# A nanobody against a DtxR-type protein, replacement by replacement

Our target was an HTH DtxR-type domain-containing protein from Bacillota, HTH standing for helix-turn-helix. Its site was a mostly helical surface, where leucines and aromatic rings lay among charged side chains.

The target sequence: MRTRESEEMYLETILLLKKKKGNVRSVDVVEELGYAKSSVSRAVNLLIQKGYVNMDRNGDLTLTASGEEKASSVFERHYYITRALIKIGADAALAEANACRIEHVVSDDMFELIKKFAACD

The starting nanobody: EVKLVESGGGLVQPGGSLRLSCAASGFTYPSTRMGWYRQTPGKQRDLVADIFILDFIFYGDSVKGRFTISRDNTKNTVYLQMNSLKPEDTAVYYCARVYRRRGKYYQYWGQGTQVTVSS

Structure prediction before any mutation:
Amino acid sequence: MRTRESEEMYLETILLLKKKKGNVRSVDVVEELGYAKSSVSRAVNLLIQKGYVNMDRNGDLTLTASGEEKASSVFERHYYITRALIKIGADAALAEANACRIEHVVSDDMFELIKKFAACD
Amino acid sequence: EVKLVESGGGLVQPGGSLRLSCAASGFTYPSTRMGWYRQTPGKQRDLVADIFILDFIFYGDSVKGRFTISRDNTKNTVYLQMNSLKPEDTAVYYCARVYRRRGKYYQYWGQGTQVTVSS
Repeated sequence: MRTRESEEMYLETILLLKKKKGNVRSVDVVEELGYAKSSVSRAVNLLIQKGYVNMDRNGDLTLTASGEEKASSVFERHYYITRALIKIGADAALAEANACRIEHVVSDDMFELIKKFAACD
Repeated sequence: EVKLVESGGGLVQPGGSLRLSCAASGFTYPSTRMGWYRQTPGKQRDLVADIFILDFIFYGDSVKGRFTISRDNTKNTVYLQMNSLKPEDTAVYYCARVYRRRGKYYQYWGQGTQVTVSS
């Protein structure tokens, strides 16, 4: 698995869980992703080391400013790619499933074109 | 288990207002997208408005400036405020939500609520 794709998945998951509940711990990430506990622990520690995630004394995970920016960028890609796919005729479920596949690998330049297309009336 | 319940539809005169609500229950994972679609007989279901995580909002061209989508996370409810209603807004309005679980996306629909705009 590509490191960028893995990091983005963890950051997305933490952001989504924070929107649903106030306190998010590594066990919540394990439950959501269905990954091994040791894999989640290593990934969370790496994200802390990279400055994307903080963990408090109670194990509560929060995104740093840079972590939140990175997670938000992935969700922006997801949104606009989904809109573009719906515009060409996909139903919402098909569009979102395929946006999820595309958002991690599309170049910034191509994304900007997709975004312009999705925003055009 | 998983349930979306729409309310607030009805009969209203042109120029009137309605507020639709959609309460969700039975969901144990975060939603990525919440929205409203509408359908008239013989036509495709049209996206009216949606709200995505981080409050990205889309409105269909025919409702921009007249309809407002909002949400109340504490009640797990999404709203559609419909102002300046026109006869062409007559349709069955469906609430939809998309959830992500273990890398998969699931879309759930409510039963629909009728909105009729007529003299």

Every structure here was predicted, and every judgment of binding was inferred from those predictions, with nothing measured. Numbering runs sequentially along each chain and follows no antibody scheme.

The starting binder met the target with all three of its recognition loops, CDR1, CDR2 and CDR3. Each trial was built on the best design so far and compared with it.

## Trial 1: R33E + Y105A

Let us begin with two binder residues. Arg33 in CDR1 sat near the target's Arg83, a like charge, while Tyr105 in CDR3 lay against target His78, Glu96 and Cys100. Predicted affinity fell, and we kept the starting design. The variant could not be placed reliably on the target. Losing the large ring may have hurt, but the two effects could not be separated.

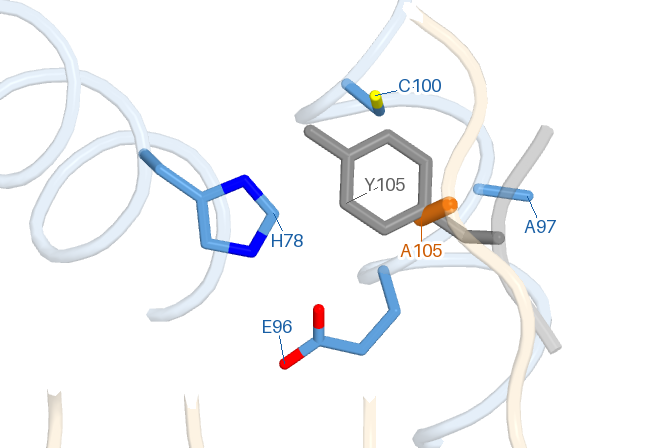
Y105A, with the old side chain gray, the new one orange, and target His78, Glu96, Ala97 and Cys100 blue. Only one of the repeated predictions is pictured each time, with dashes for its possible hydrogen bonds; the text goes by what most predictions agree on, which may be fewer bonds.

## Trial 2: R33W + Q107E

Here binder Arg33, near target Arg83, became tryptophan, and Gln107 in CDR3, which hydrogen-bonded to the backbone of target Ala93, became glutamate. The pair was computed to be unfavorable and was dropped. With no dependable pose to inspect, tryptophan's bulk and glutamate's lack of a hydrogen-bond donor remained only possible causes.

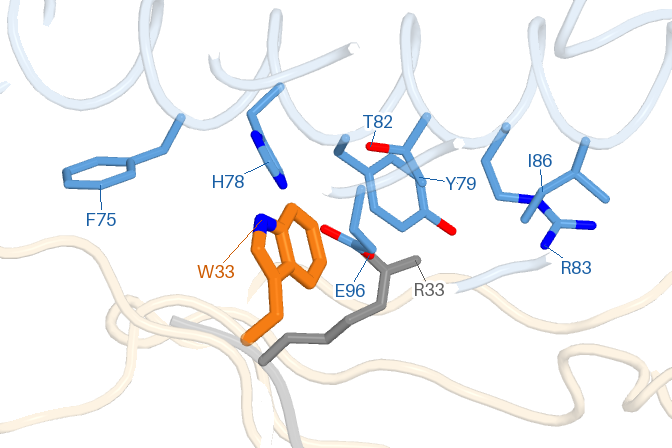
R33W, shown with target residues including Tyr79, Arg83 and Glu96.

## Trial 3: R33Q

Glutamine alone removed the binder's positive charge near target Arg83. Predicted affinity fell, so the starting design stayed. No convincing pose emerged, and the contacts did not explain why removing an apparent repulsion was costly in this background.

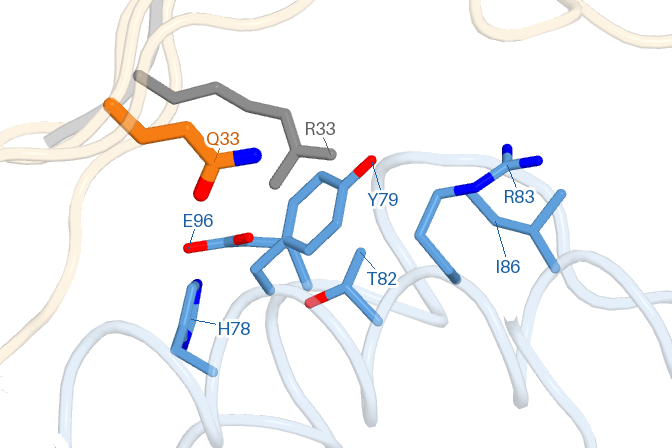
R33Q, shown with target residues including Thr82, Arg83 and Glu96.

## Trial 4: F27I + T28S + Y29P

In CDR1, Phe27 grazed target Lys20, Thr28 made a backbone hydrogen bond to it, and Tyr29 brushed Lys20 and Glu32. Predicted affinity was essentially unchanged, and we retained the starting design. None of the new residues held a steady target contact, while other contacts came and went. This stretch seemed to contribute little overall.

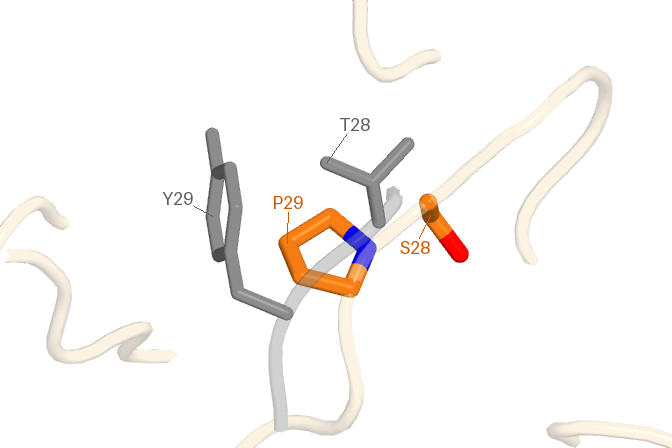
Y29P and T28S, with the old binder overlaid on the new pose and no target residue near enough to draw.

## Trial 5: F58H + G103L

Phe58 in CDR2 rested against target Arg83, whereas Gly103 in CDR3 had no lasting target contact. Predicted affinity rose sharply, and this became the best design so far.

His58 still lay on Arg83, and Leu103 now reached target Met9 and Leu33. Elsewhere, binder Leu54 met target Phe75, and new hydrogen bonds joined the binder's Ile57 backbone to target Tyr79 and binder Arg100 to target Thr13. Covering a nonpolar patch with leucine was a plausible cause, though neither replacement was tested alone.

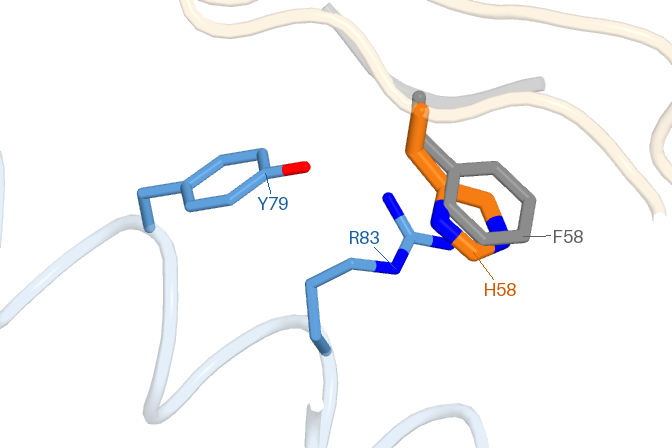
F58H beside target Tyr79 and Arg83.

## Trial 6: R33D + I53F + R100N

Binder Arg33 now touched target Glu96, still near Arg83. Ile53 in CDR2 contacted target Leu16, Lys19 and Phe75. Arg100 in CDR3 formed salt bridges with target Glu12 and Glu32, hydrogen-bonded to Thr13 and touched Leu16. The combination was computed to be strongly unfavorable and was discarded. It gave no trustworthy pose. A short, neutral asparagine could not have kept those salt bridges, although all three replacements may have contributed.

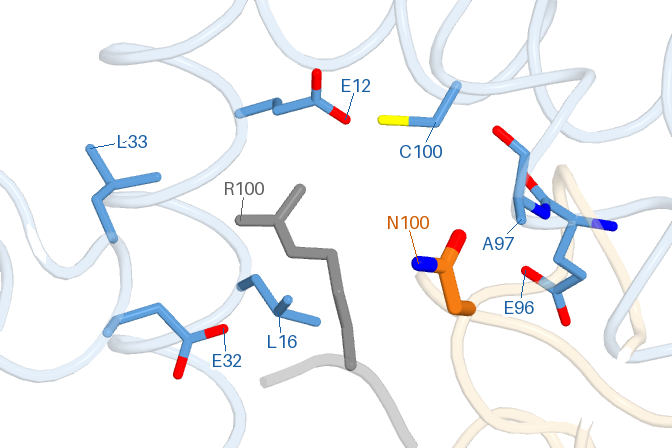
R100N overlaid on the earlier design's pose, with target residues including Glu12, Leu16 and Glu32.

## Trial 7: P30I + I53L + R101H

Pro30 in CDR1 lay against target Leu16, Leu17 and Lys20, and binder Ile53 against Leu16, Lys19 and Phe75. Arg101 in CDR3 hydrogen-bonded to the backbone of target Glu31. Predicted affinity rose, and all three replacements were carried forward.

Ile30 kept both leucines and reached target Glu32, Leu53 kept its predecessor's partners, and His101 only skimmed Glu31 and Glu32. Isoleucine may have fitted the leucine patch better, but with contacts also lost elsewhere, the source of the gain was unclear.

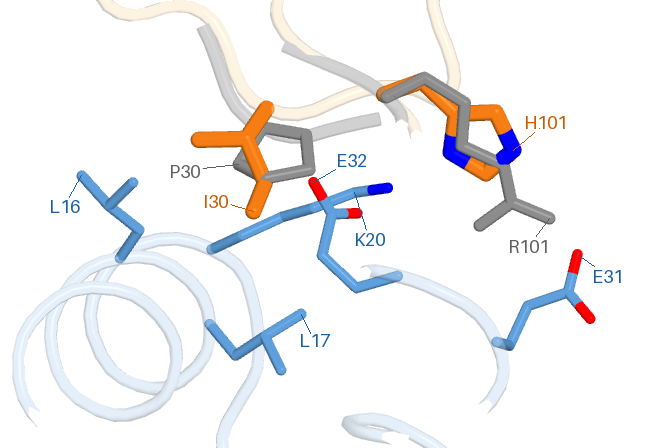
P30I and R101H with target Leu16, Leu17, Lys20, Glu31 and Glu32.

## Trial 8: H58M

By now binder His58 both touched target Arg83 and hydrogen-bonded to it. Methionine was computed to be unfavorable, so histidine stayed. Met58 contacted target Arg83 and Ile86 but lost the hydrogen bond, and contacts shifted elsewhere. A polar partner for the arginine may have mattered more than extra nonpolar reach.

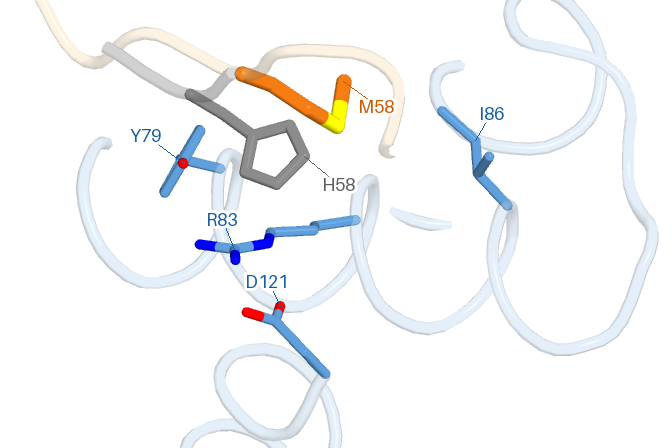
H58M with target Tyr79, Arg83, Ile86 and Asp121.

## Trial 9: V98N + R100S

In CDR3, Val98 touched target Ala92 and Glu96, while Arg100 paired with target Glu12 and Glu32 and also engaged Thr13 and Leu16. Predicted affinity fell steeply, and neither replacement was kept. No reliable complex was obtained. As in trial 6, losing arginine beside acidic residues was a likely cost, though again it was not isolated.

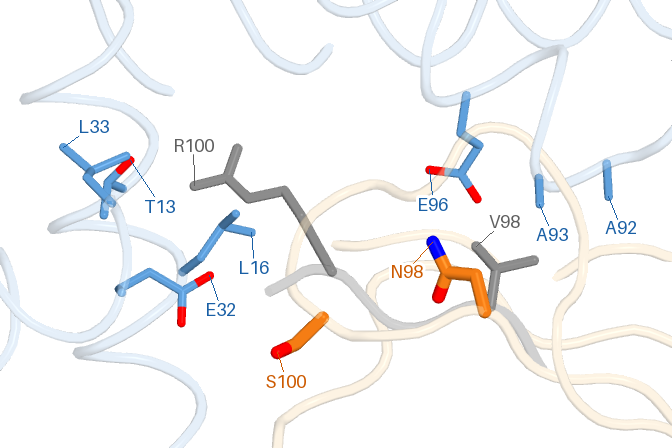
R100S and V98N overlaid on the earlier design's pose, with target residues including Thr13, Glu32, Ala92 and Glu96.

## Trial 10: I57M + Y105K

Ile57 in CDR2 bonded through its backbone to target Tyr79, and binder Tyr105 spread across target His78, Ala93, Glu96, Ala97 and Cys100. This pair was computed to be highly unfavorable and was set aside. Its pose was too uncertain to read. Since methionine could in principle keep a backbone bond, suspicion rested more on trading a broad ring for a flexible, charged chain.

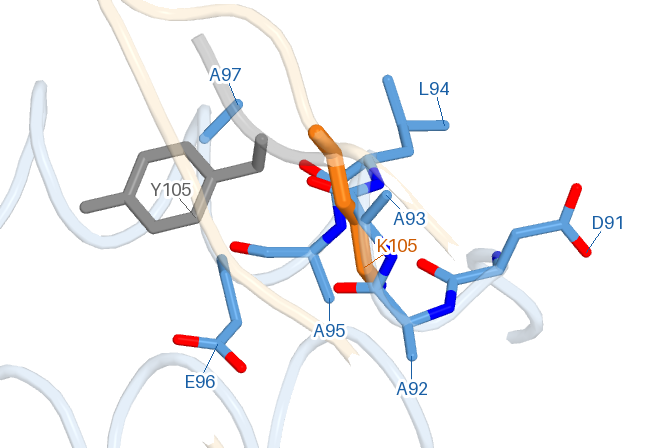
Y105K overlaid on the earlier design's pose, with target residues including Ala93, Glu96 and Ala97.

## Trial 11: R102W

Arg102 in CDR3 hydrogen-bonded to the backbone of target Glu31, paired backbone to backbone with Glu32, and touched Leu33 and Gly34. Predicted affinity fell, and we kept arginine. Trp102 retained only Leu33, which neighboring binder Leu103 no longer touched. Where this target helix gave way to a loop, arginine's flexible hydrogen-bonding reach probably fitted better than a rigid ring.

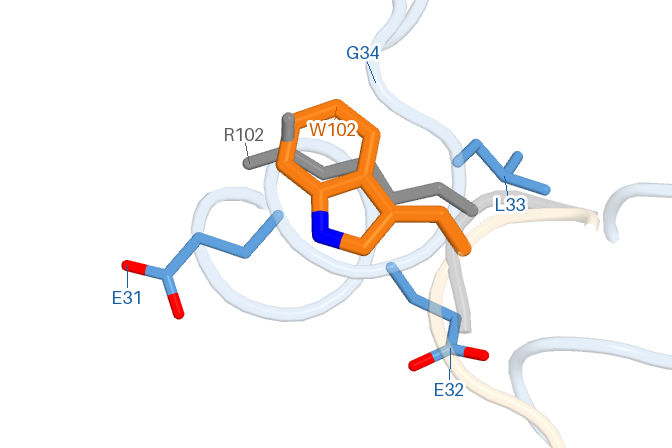
R102W beside target Glu31, Glu32, Leu33 and Gly34.

## Trial 12: I30N + L54D + V98Y

Now consider three nonpolar binder residues. Ile30 contacted target Leu16, Leu17 and Glu32; Leu54 contacted Leu15, Ser72 and Phe75; and Val98 contacted Ala92 and Glu96. Predicted affinity fell heavily, and the variant was dropped.

The pose shifted, leaving Asn30 just grazing target Lys20, Asp54 without a steady partner, and Tyr98 on Ala92 alone. Polar groups probably suited the nonpolar patches poorly, and tyrosine's size may have added strain.

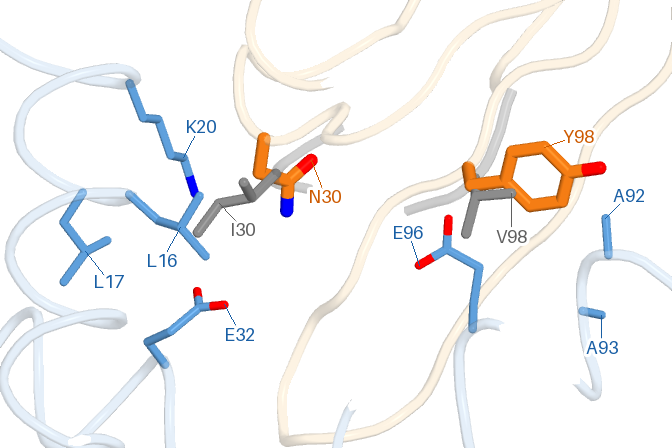
I30N and V98Y with target residues including Leu16, Lys20, Ala92 and Glu96.

## Trial 13: I30P + T32L + H101R

This trial restored two starting residues and replaced Thr32 in CDR1, which hydrogen-bonded to target Glu96. Binder Ile30 had lain on target Leu16, Leu17 and Glu32, while His101 brushed Glu31 and Glu32. The set was computed to be unfavorable and was not kept.

Pro30 returned to Leu16, Leu17 and Lys20, Arg101 made only glancing contacts, and Leu32 met target Phe75. The lost hydrogen bond may have mattered, as may undoing part of trial 7.

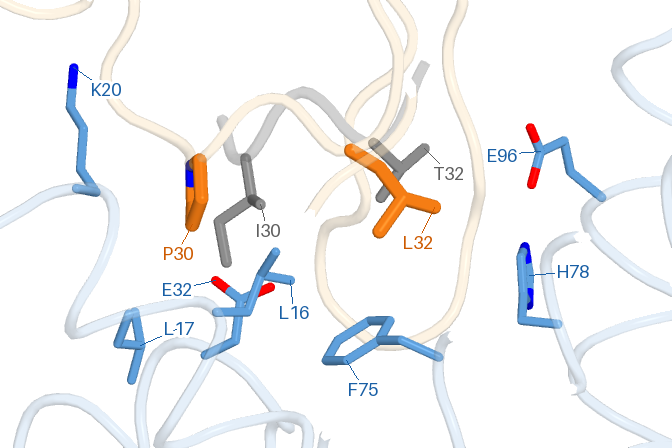
I30P and T32L with target residues including Leu16, Leu17, Phe75 and Glu96.

## Trial 14: F56H + R102G

Phe56 in CDR2 nestled against target Phe75, Glu76 and Tyr79, and binder Arg102 engaged the target from Glu31 to Gly34. Predicted affinity fell, leaving the best design so far in place. His56 kept only Tyr79, Gly102 scarcely reached Glu32, and binder Leu103 again lost target Leu33. Both smaller residues gave up contact, so either could have been responsible.

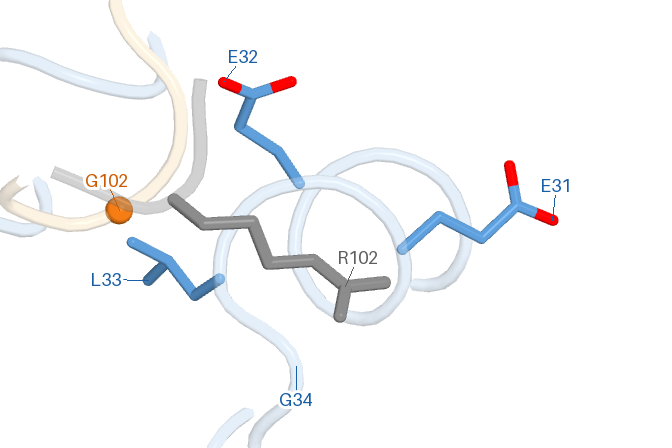
R102G beside target Glu31, Glu32, Leu33 and Gly34.

## Trial 15: L54M + V98E

Binder Leu54 sat against target Leu15, Ser72 and Phe75, and binder Val98 against Ala92 and Glu96. The replacements were computed to be very unfavorable and were discarded. Met54 made only faint contacts, Glu98 put a negative charge near target Glu96, and binder Thr32 lost its hydrogen bond to that glutamate. Repulsion and looser packing were both plausible causes.

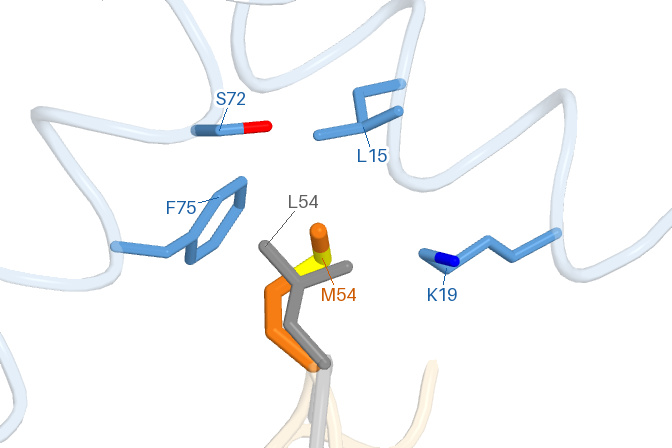
L54M with target Leu15, Lys19, Ser72 and Phe75.

## Trial 16: R33Q

The replacement from trial 3 came up again, now in a design where binder Arg33 lay against target Glu96. Predicted affinity rose sharply, and glutamine was kept.

Gln33 preserved that contact and added a hydrogen bond to Glu96, which may explain the gain, although the binder's Leu53 contact with target Lys19 and its Ile57 bond to target Tyr79 were lost. Notice that the same replacement had been computed to be unfavorable in the starting design. Its value evidently depended on the rest of the binder.

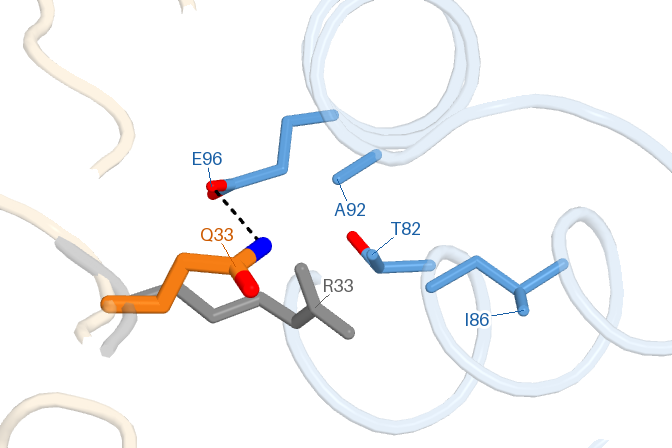
R33Q with target Thr82, Ile86, Ala92 and Glu96.

## P30I + R33Q + I53L + F58H + R101H + G103L together

The best design overall combined trials 5, 7 and 16. Its predicted affinity stood far above that of the start, and its interface was modelled with confidence.

Its sequence: EVKLVESGGGLVQPGGSLRLSCAASGFTYISTQMGWYRQTPGKQRDLVADIFLLDFIHYGDSVKGRFTISRDNTKNTVYLQMNSLKPEDTAVYYCARVYRHRLKYYQYWGQGTQVTVSS

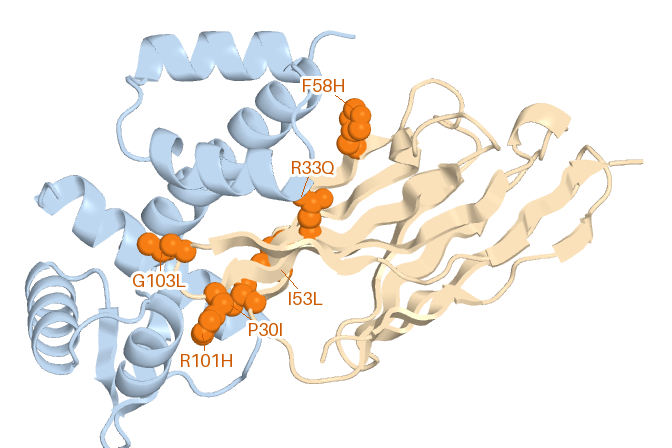
The whole final complex, with the target pale blue, the binder pale orange and the side chains that differ from the start as orange spheres.

So what did this target want from a binder? The predictions favored nonpolar side chains on its nonpolar patches: binder Ile30, Leu53 and Leu54 around target Leu15 to Leu17 and Phe75, binder Phe52 and Phe56 on target Phe75 and Tyr79, and binder Leu103 on target Met9 and Leu33. Around target Glu96, they favored neutral hydrogen-bond donors, Thr32 and Gln33, alongside compact Val98 and aromatic Tyr105. They also favored binder Arg100 and Arg102 near target Glu31 and Glu32, while target Arg83 was met by the binder's polar His58 and acidic Asp50.

Predicted affinity fell in variants that removed those CDR3 arginines or the Tyr105 ring, made binder positions 30 and 54 polar, or put an acid at position 98 beside target Glu96. Most of these lessons came from combined replacements. The clearest single-residue preferences in the predictions were histidine over methionine at 58, arginine over tryptophan at 102, and glutamine over arginine at 33, the last only with the other retained replacements in place.